The target is growth arrest and DNA damage-inducible protein GADD45 gamma.

Target sequence: MTFEELSGQDNTATTGDRMQTAGTALEELLVSAKKQDCLTVGVYESAQVMNVDPDSVAFCVLATDEEYEYDIALQIHFTLIQAFCFDNDINIVRVNDIERLADIVGCDQDEEPKDAHCILVTRPNDDSWKDSALDKLGLFCEESRNVYEWVPSITLPER

Starting minibinder sequence: SEEGWRLMAELFRVNQLYLEMEAAGLGGRAYRRRDKEIWRMYVEVERKMEENRRRMRAEAAAAHQ

All structures and effects on binding here are computed predictions, not measurements.

## Trial 1: W39F and E46A

Once W39F and E46A are in the sequence, predicted affinity is much higher. Both sit on the binder's second helix. F39 keeps tryptophan's packing against target A47, M50 and F84, but loses L80, I81 and the hydrogen bond to N51. A46 still touches target Y44 without glutamate's hydrogen bond to H77, and binder R54 gains a salt bridge to target E45. Smaller side chains may let the helix settle better, though neither substitution can be credited alone. This variant becomes the parent sequence, on which further substitutions are made.

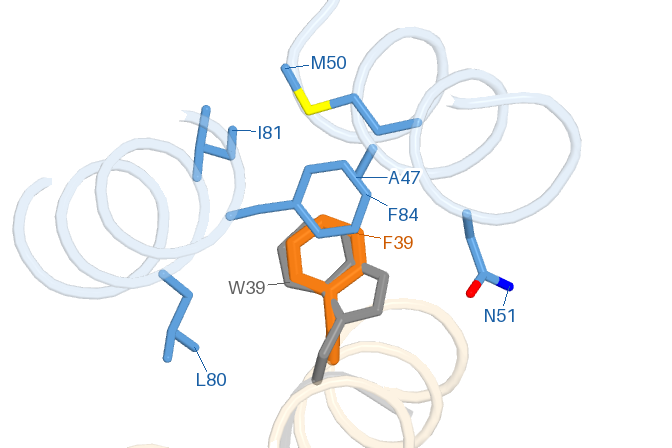
W39F among target A47, M50, N51 and F84, with the old side chain gray, the new one orange and target residues blue. In every panel, a dashed line is a polar contact in that particular model; the text follows the consensus of the predictions, so the two can differ.

## Trial 2: F39I and A46T

So here's the deal with the F39I and A46T variant: it is predicted to bind far worse than the parent sequence. It cannot be placed reliably on the target, so its contacts are unknown. Both new residues are beta-branched, which may strain the helix, and the ring against target M50 and F84 is gone. Neither is kept.

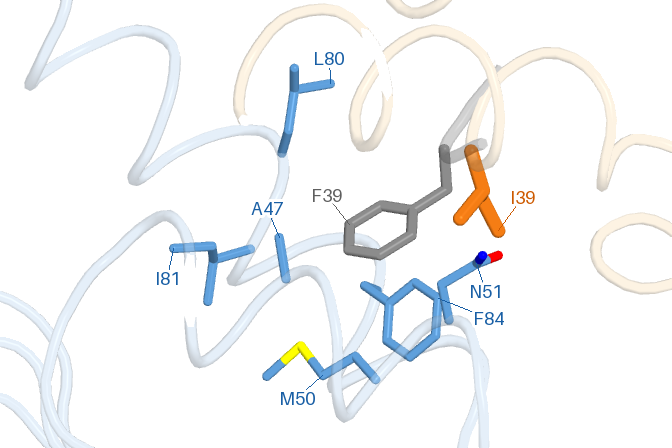
F39I beside target A47, M50, N51 and F84.

## Trial 3: A46P and R54K

Bottom line on A46P and R54K: much poorer predicted binding, with no dependable bound structure. In the parent sequence, A46 touches target Y44 and R54 pairs with target E45. Lysine keeps the charge, whereas proline disrupts a helix's backbone hydrogen bonding and is the likelier culprit. Both are dropped.

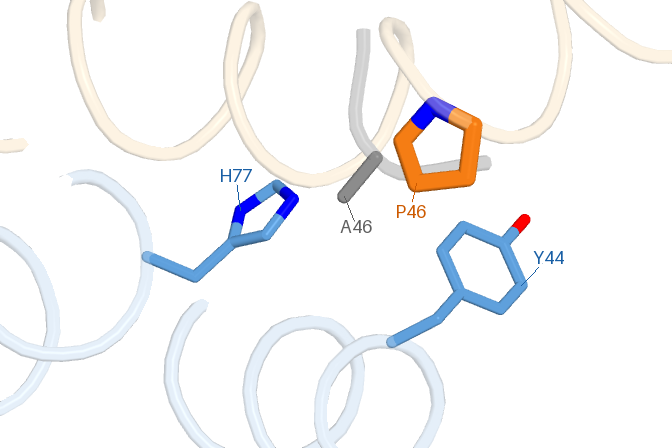
A46P near target Y44 and H77.

## Trial 4: V43L and R47I

V43L with R47I on this target: a large predicted impairment. Binder V43 normally rests against target A47 and N51, and binder R47 against target Y44. Leucine may crowd its site, or isoleucine may lack arginine's reach, but the variant's placement is too uncertain to tell. The parent sequence stays.

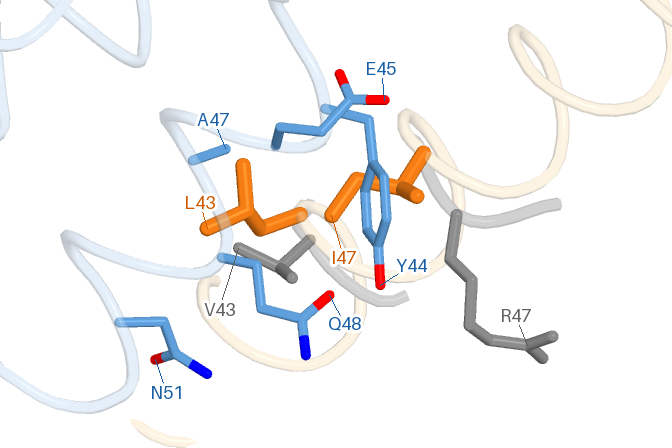
V43L and R47I overlaid on the parent sequence's pose, near target Y44, A47 and N51.

## Trial 5: N15I and G28Y

Once N15I and G28Y are in the sequence, affinity is expected to fall sharply, and neither is retained. N15, on the binder's first helix, lies against target I76, while binder G28 only grazes target D87. The variant gives no trustworthy complex, so contacts cannot say whether the lost amide or the added ring is responsible.

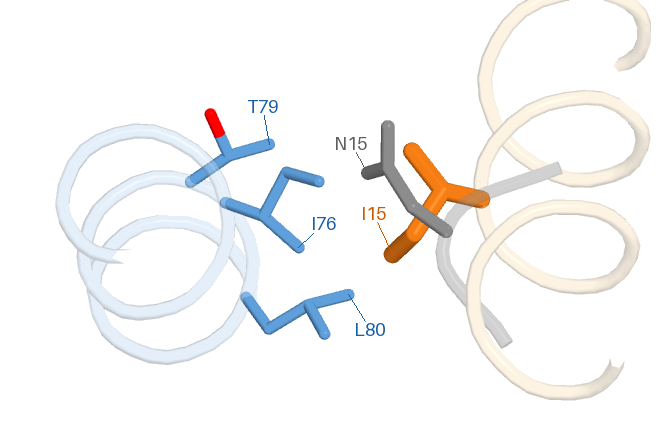
N15I overlaid on the parent sequence's pose, near target I76, T79 and L80.

## Trial 6: F12R

Here's the deal with the F12R variant: it is predicted to bind about the same. On the first helix, F12 packs against target I72 and I76, which arginine merely brushes. Meanwhile, binder M8 reaches target I72, and binder R54 adds a salt bridge to target E112. These gains may offset the lost packing, or the ring may contribute little. The parent sequence is unchanged.

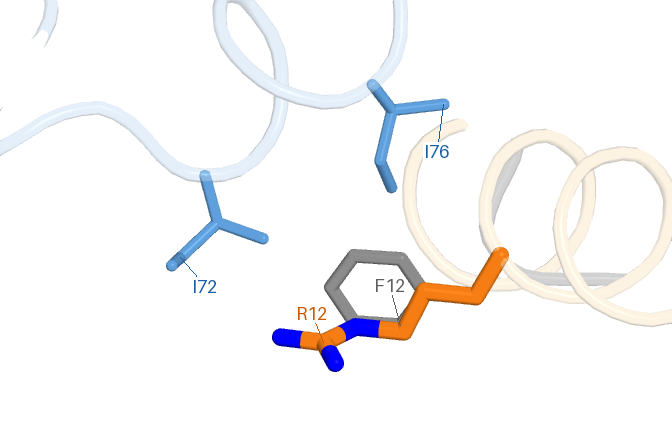
F12R beside target I72 and I76.

## Trial 7: Y42N and R47V

Bottom line on Y42N and R47V: far poorer computed binding, so both are discarded. Binder Y42 hydrogen-bonds to target H77 and packs against target A47 and L80, while binder R47 meets target Y44. The shorter replacements may not span these gaps, although no reliable complex is available to check this.

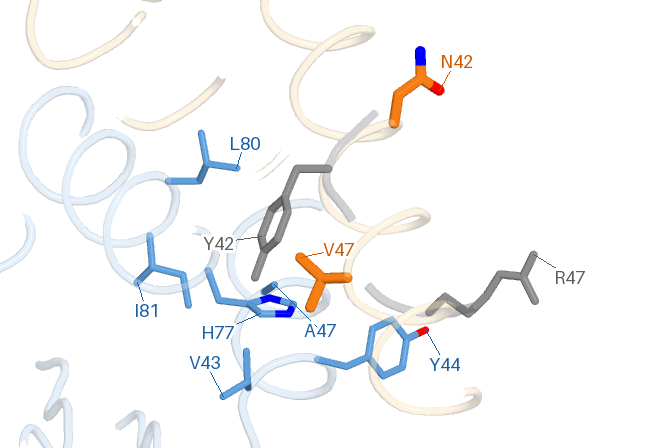
Y42N and R47V overlaid on the parent sequence's pose, near target Y44, H77 and L80.

## Trial 8: F39L

F39L on this target: a severe predicted impairment, with no clear binding position. Because this substitution comes alone, the loss belongs to binder position 39. Leucine is hydrophobic and suits helices, so those properties appear insufficient. The patch formed by target A47, M50, N51 and F84 probably prefers a flat aromatic ring. F39 stays.

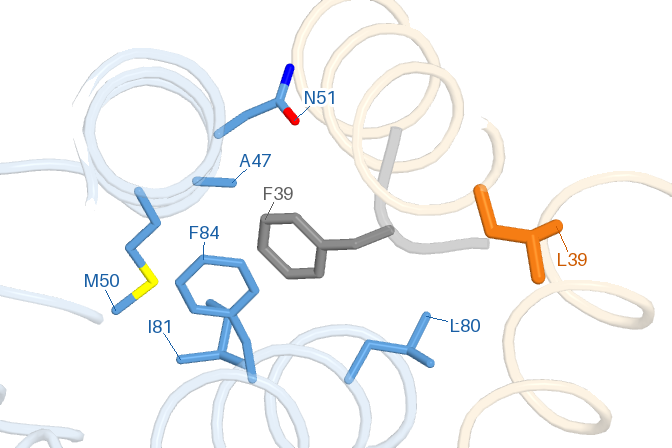
F39L overlaid on the parent sequence's pose, among target A47, M50, N51 and F84.

## Trial 9: Y42E

Once Y42E is in the sequence, modelled affinity is higher. Glutamate gives up tyrosine's contact with target A47, but keeps the hydrogen bond to H77 and the packing against H77 and L80. Elsewhere, binder F39 gains target I81, and binder Y31 meets target D87. A carboxylate is a good partner for histidine, and this exchange may let the second helix sit more snugly. E42 joins the parent sequence.

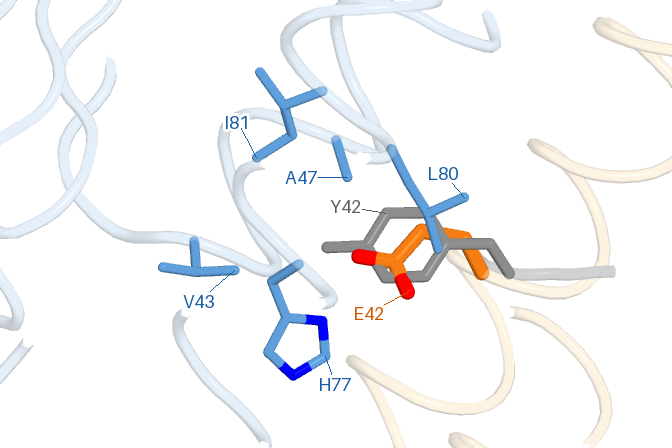
Y42E beside target A47, H77, L80 and I81.

## Trial 10: Y31G and A46G

So here's the deal with the Y31G and A46G variant: it is expected to bind much worse. Binder position 31 loses its hold on target D87, and G46 scarcely reaches target Y44, although binder M8 picks up target I72. Glycine both removes packing surface and loosens helices, and either effect could explain the decline. Neither substitution is kept.

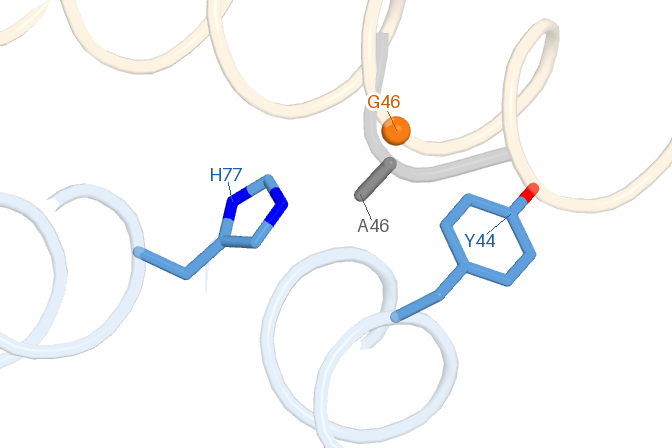
A46G near target Y44 and H77.

## Trial 11: F39N and E42Y

Bottom line on F39N and E42Y: much weaker predicted binding, with no credible placement on the target. E42Y undoes the favorable exchange beside target H77. F39N puts a small polar amide where a ring meets target M50, L80, I81 and F84. Both plausibly contribute, and the parent sequence stands.

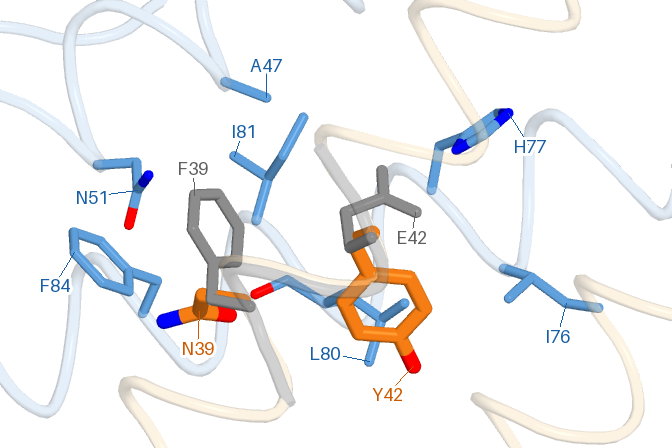
F39N and E42Y overlaid on the parent sequence's pose, near target N51, H77, L80 and F84.

## Trial 12: A46Y and R54A

A46Y with R54A on this target: a major computed impairment, and both are left behind. Tyrosine may be too bulky for alanine's place beside target Y44, while R54A removes the charge that pairs with target E45. The variant's contacts are too uncertain to separate these explanations.

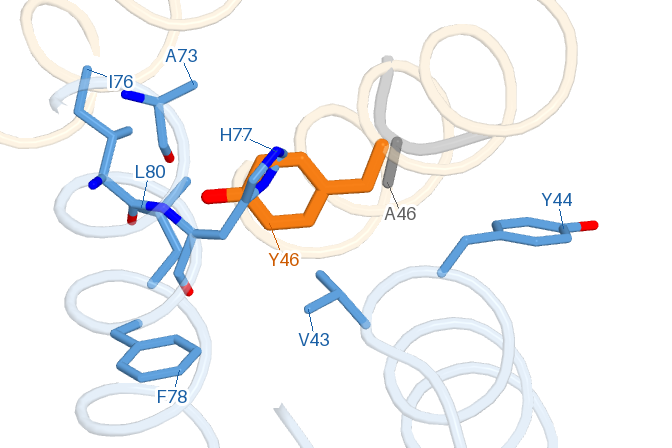
A46Y overlaid on the parent sequence's pose, near target V43, Y44 and H77.

## Trial 13: F12R and D35L

Once F12R and D35L are in the sequence, predicted affinity rises. Binder D35 holds a negative charge close to target D87, whereas L35 packs against target A83 and D87. Binder Y31 lets go of D87, and binder R32 now engages it through a salt bridge and a hydrogen bond to its backbone. Binder R12 again only skims target I72 and I76, with binder M8 reaching I72.

F12R alone makes little difference in trial 6, so D35L is the likelier source of the gain, presumably by replacing repulsion with packing. Both enter the parent sequence.

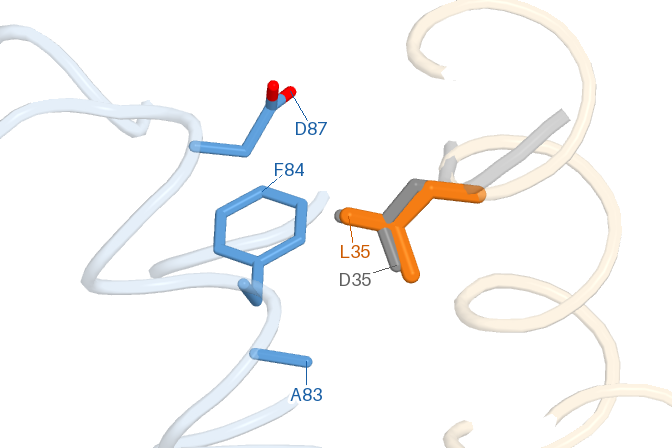
D35L beside target A83, F84 and D87.

## Trial 14: Y18M and F39N

Here's the deal with the Y18M and F39N variant: it is modelled to bind far worse. On the first helix, M18 keeps target L80 and A83 but loses T79. Binder N39 retains only target N51 and F84, giving up A47, M50, L80 and I81. Binder L35 gains target F84, but binder R32 loses its bonds to target D87. The vacated hydrophobic patch is a likely cause, though Y18M may add to it. Both are dropped.

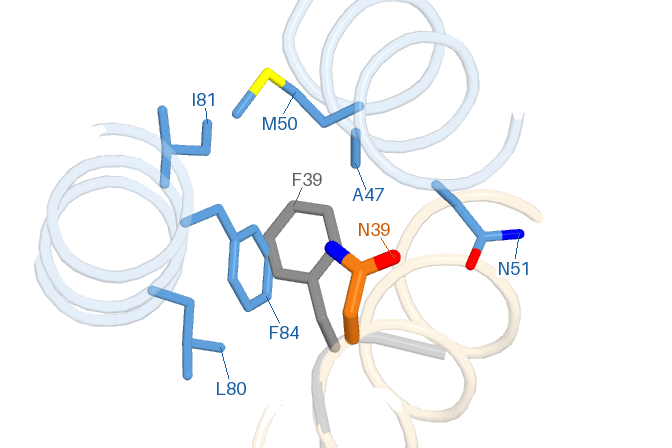
F39N among target M50, N51, L80, I81 and F84.

## Trial 15: R54K

Bottom line on R54K: predicted binding is essentially unaffected. Binder R54 forms salt bridges with target E45 and the loop residue E112, while lysine makes no lasting contact. These bridges therefore seem to add little, perhaps because water competes for the charges. This also points toward proline as the problem in trial 3. R54 remains.

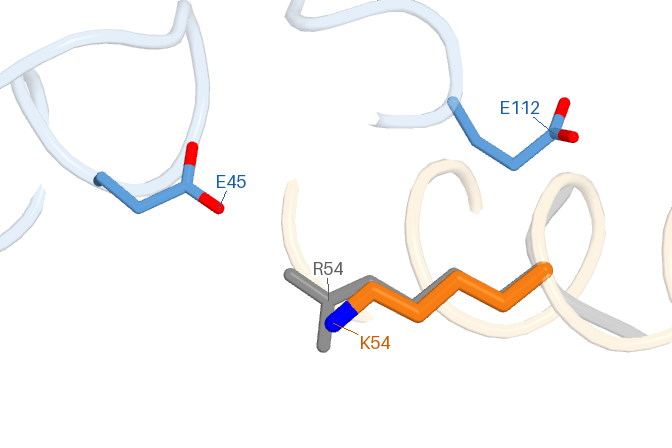
R54K near target E45 and E112.

## Trial 16: K36R and A46L

K36R with A46L on this target: a predicted wash. Binder K36 has no stable partner, whereas R36 lies against target F84 and hydrogen-bonds to N88. Binder L46 keeps target Y44 and adds target V43 and H77, while the binder's own V43 loses target Q48. Position 46 apparently has room for leucine, but the contacts do not explain why the extra packing brings no benefit. Neither is carried forward.

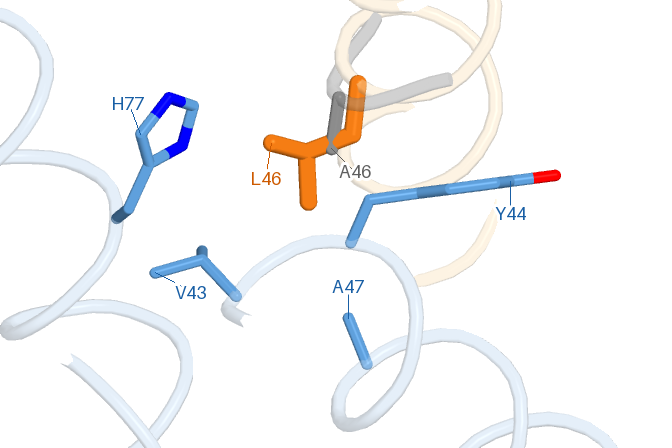
A46L beside target V43, Y44, A47 and H77.

## Trial 17: N15Y and E42H

Once N15Y and E42H are in the sequence, expected affinity is about the same. Binder Y15 keeps target I76 and adds T79. Binder H42 reproduces glutamate's hydrogen bond to target H77 and its packing against H77 and L80. A negative charge may thus be optional at position 42, unless the two substitutions have offsetting effects. The parent sequence is retained.

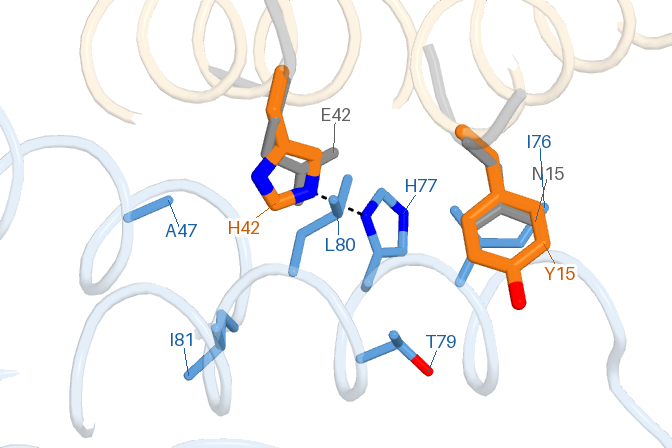
E42H and N15Y near target I76, H77, T79 and L80.

## Trial 18: F39N and E50Y

So here's the deal with the F39N and E50Y variant: it is predicted to bind much worse. E50Y removes a like charge near target E45 and adds packing against Y44, and binder L35 gains target F84. However, binder N39 again touches only target N51 and F84. Losing the ring probably outweighs any benefit from Y50, and neither substitution is kept.

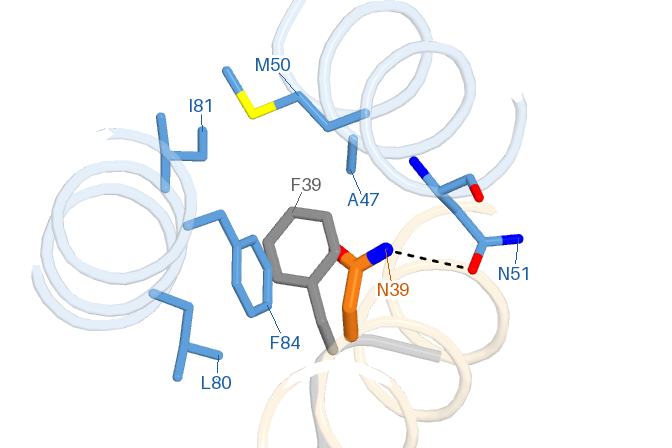
F39N beside target A47, M50, N51 and F84.

## What the target wants

The best design overall comes from trial 13 and carries F12R, D35L, W39F, Y42E and E46A. It is predicted to bind far better than the starting sequence, with a confidently modelled interface.

Final sequence: SEEGWRLMAELRRVNQLYLEMEAAGLGGRAYRRRLKEIFRMEVEVARKMEENRRRMRAEAAAAHQ

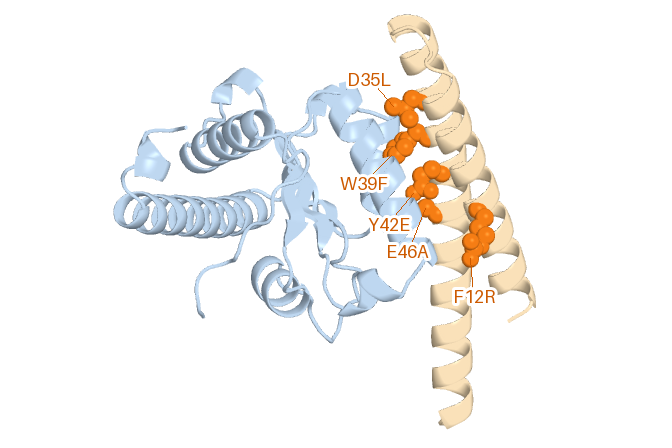
The whole final complex, with the target pale blue, the binder pale orange and side chains that differ from the start as orange spheres.

The predictions favor an interface centered on the binder's second helix. The clearest preference is phenylalanine at position 39, against target A47, M50, N51, L80, I81 and F84. Position 42 favors a side chain that hydrogen-bonds to target H77, with glutamate ahead of tyrosine and histidine a possible alternative. Near target D87, the favored arrangement is nonpolar leucine at 35 with positively charged R32 close by. Position 46, facing target Y44, suits a helix-friendly aliphatic residue, either alanine or apparently leucine.

On the first helix, binder M8, L11, N15 and Y18 cover the target helix from I72 to A83, though their individual contributions are untested. Binder V43 and R47 are likewise sensible to retain, while positions 12 and 54 each tolerate the single substitution tried.

The predictions argue against nonaromatic residues at 39 and an acidic residue facing target D87. Paired substitutions also suggest avoiding tyrosine at 46, and new proline, glycine or beta-branched residues along the binding helices. Additional contacts alone do not ensure stronger predicted binding.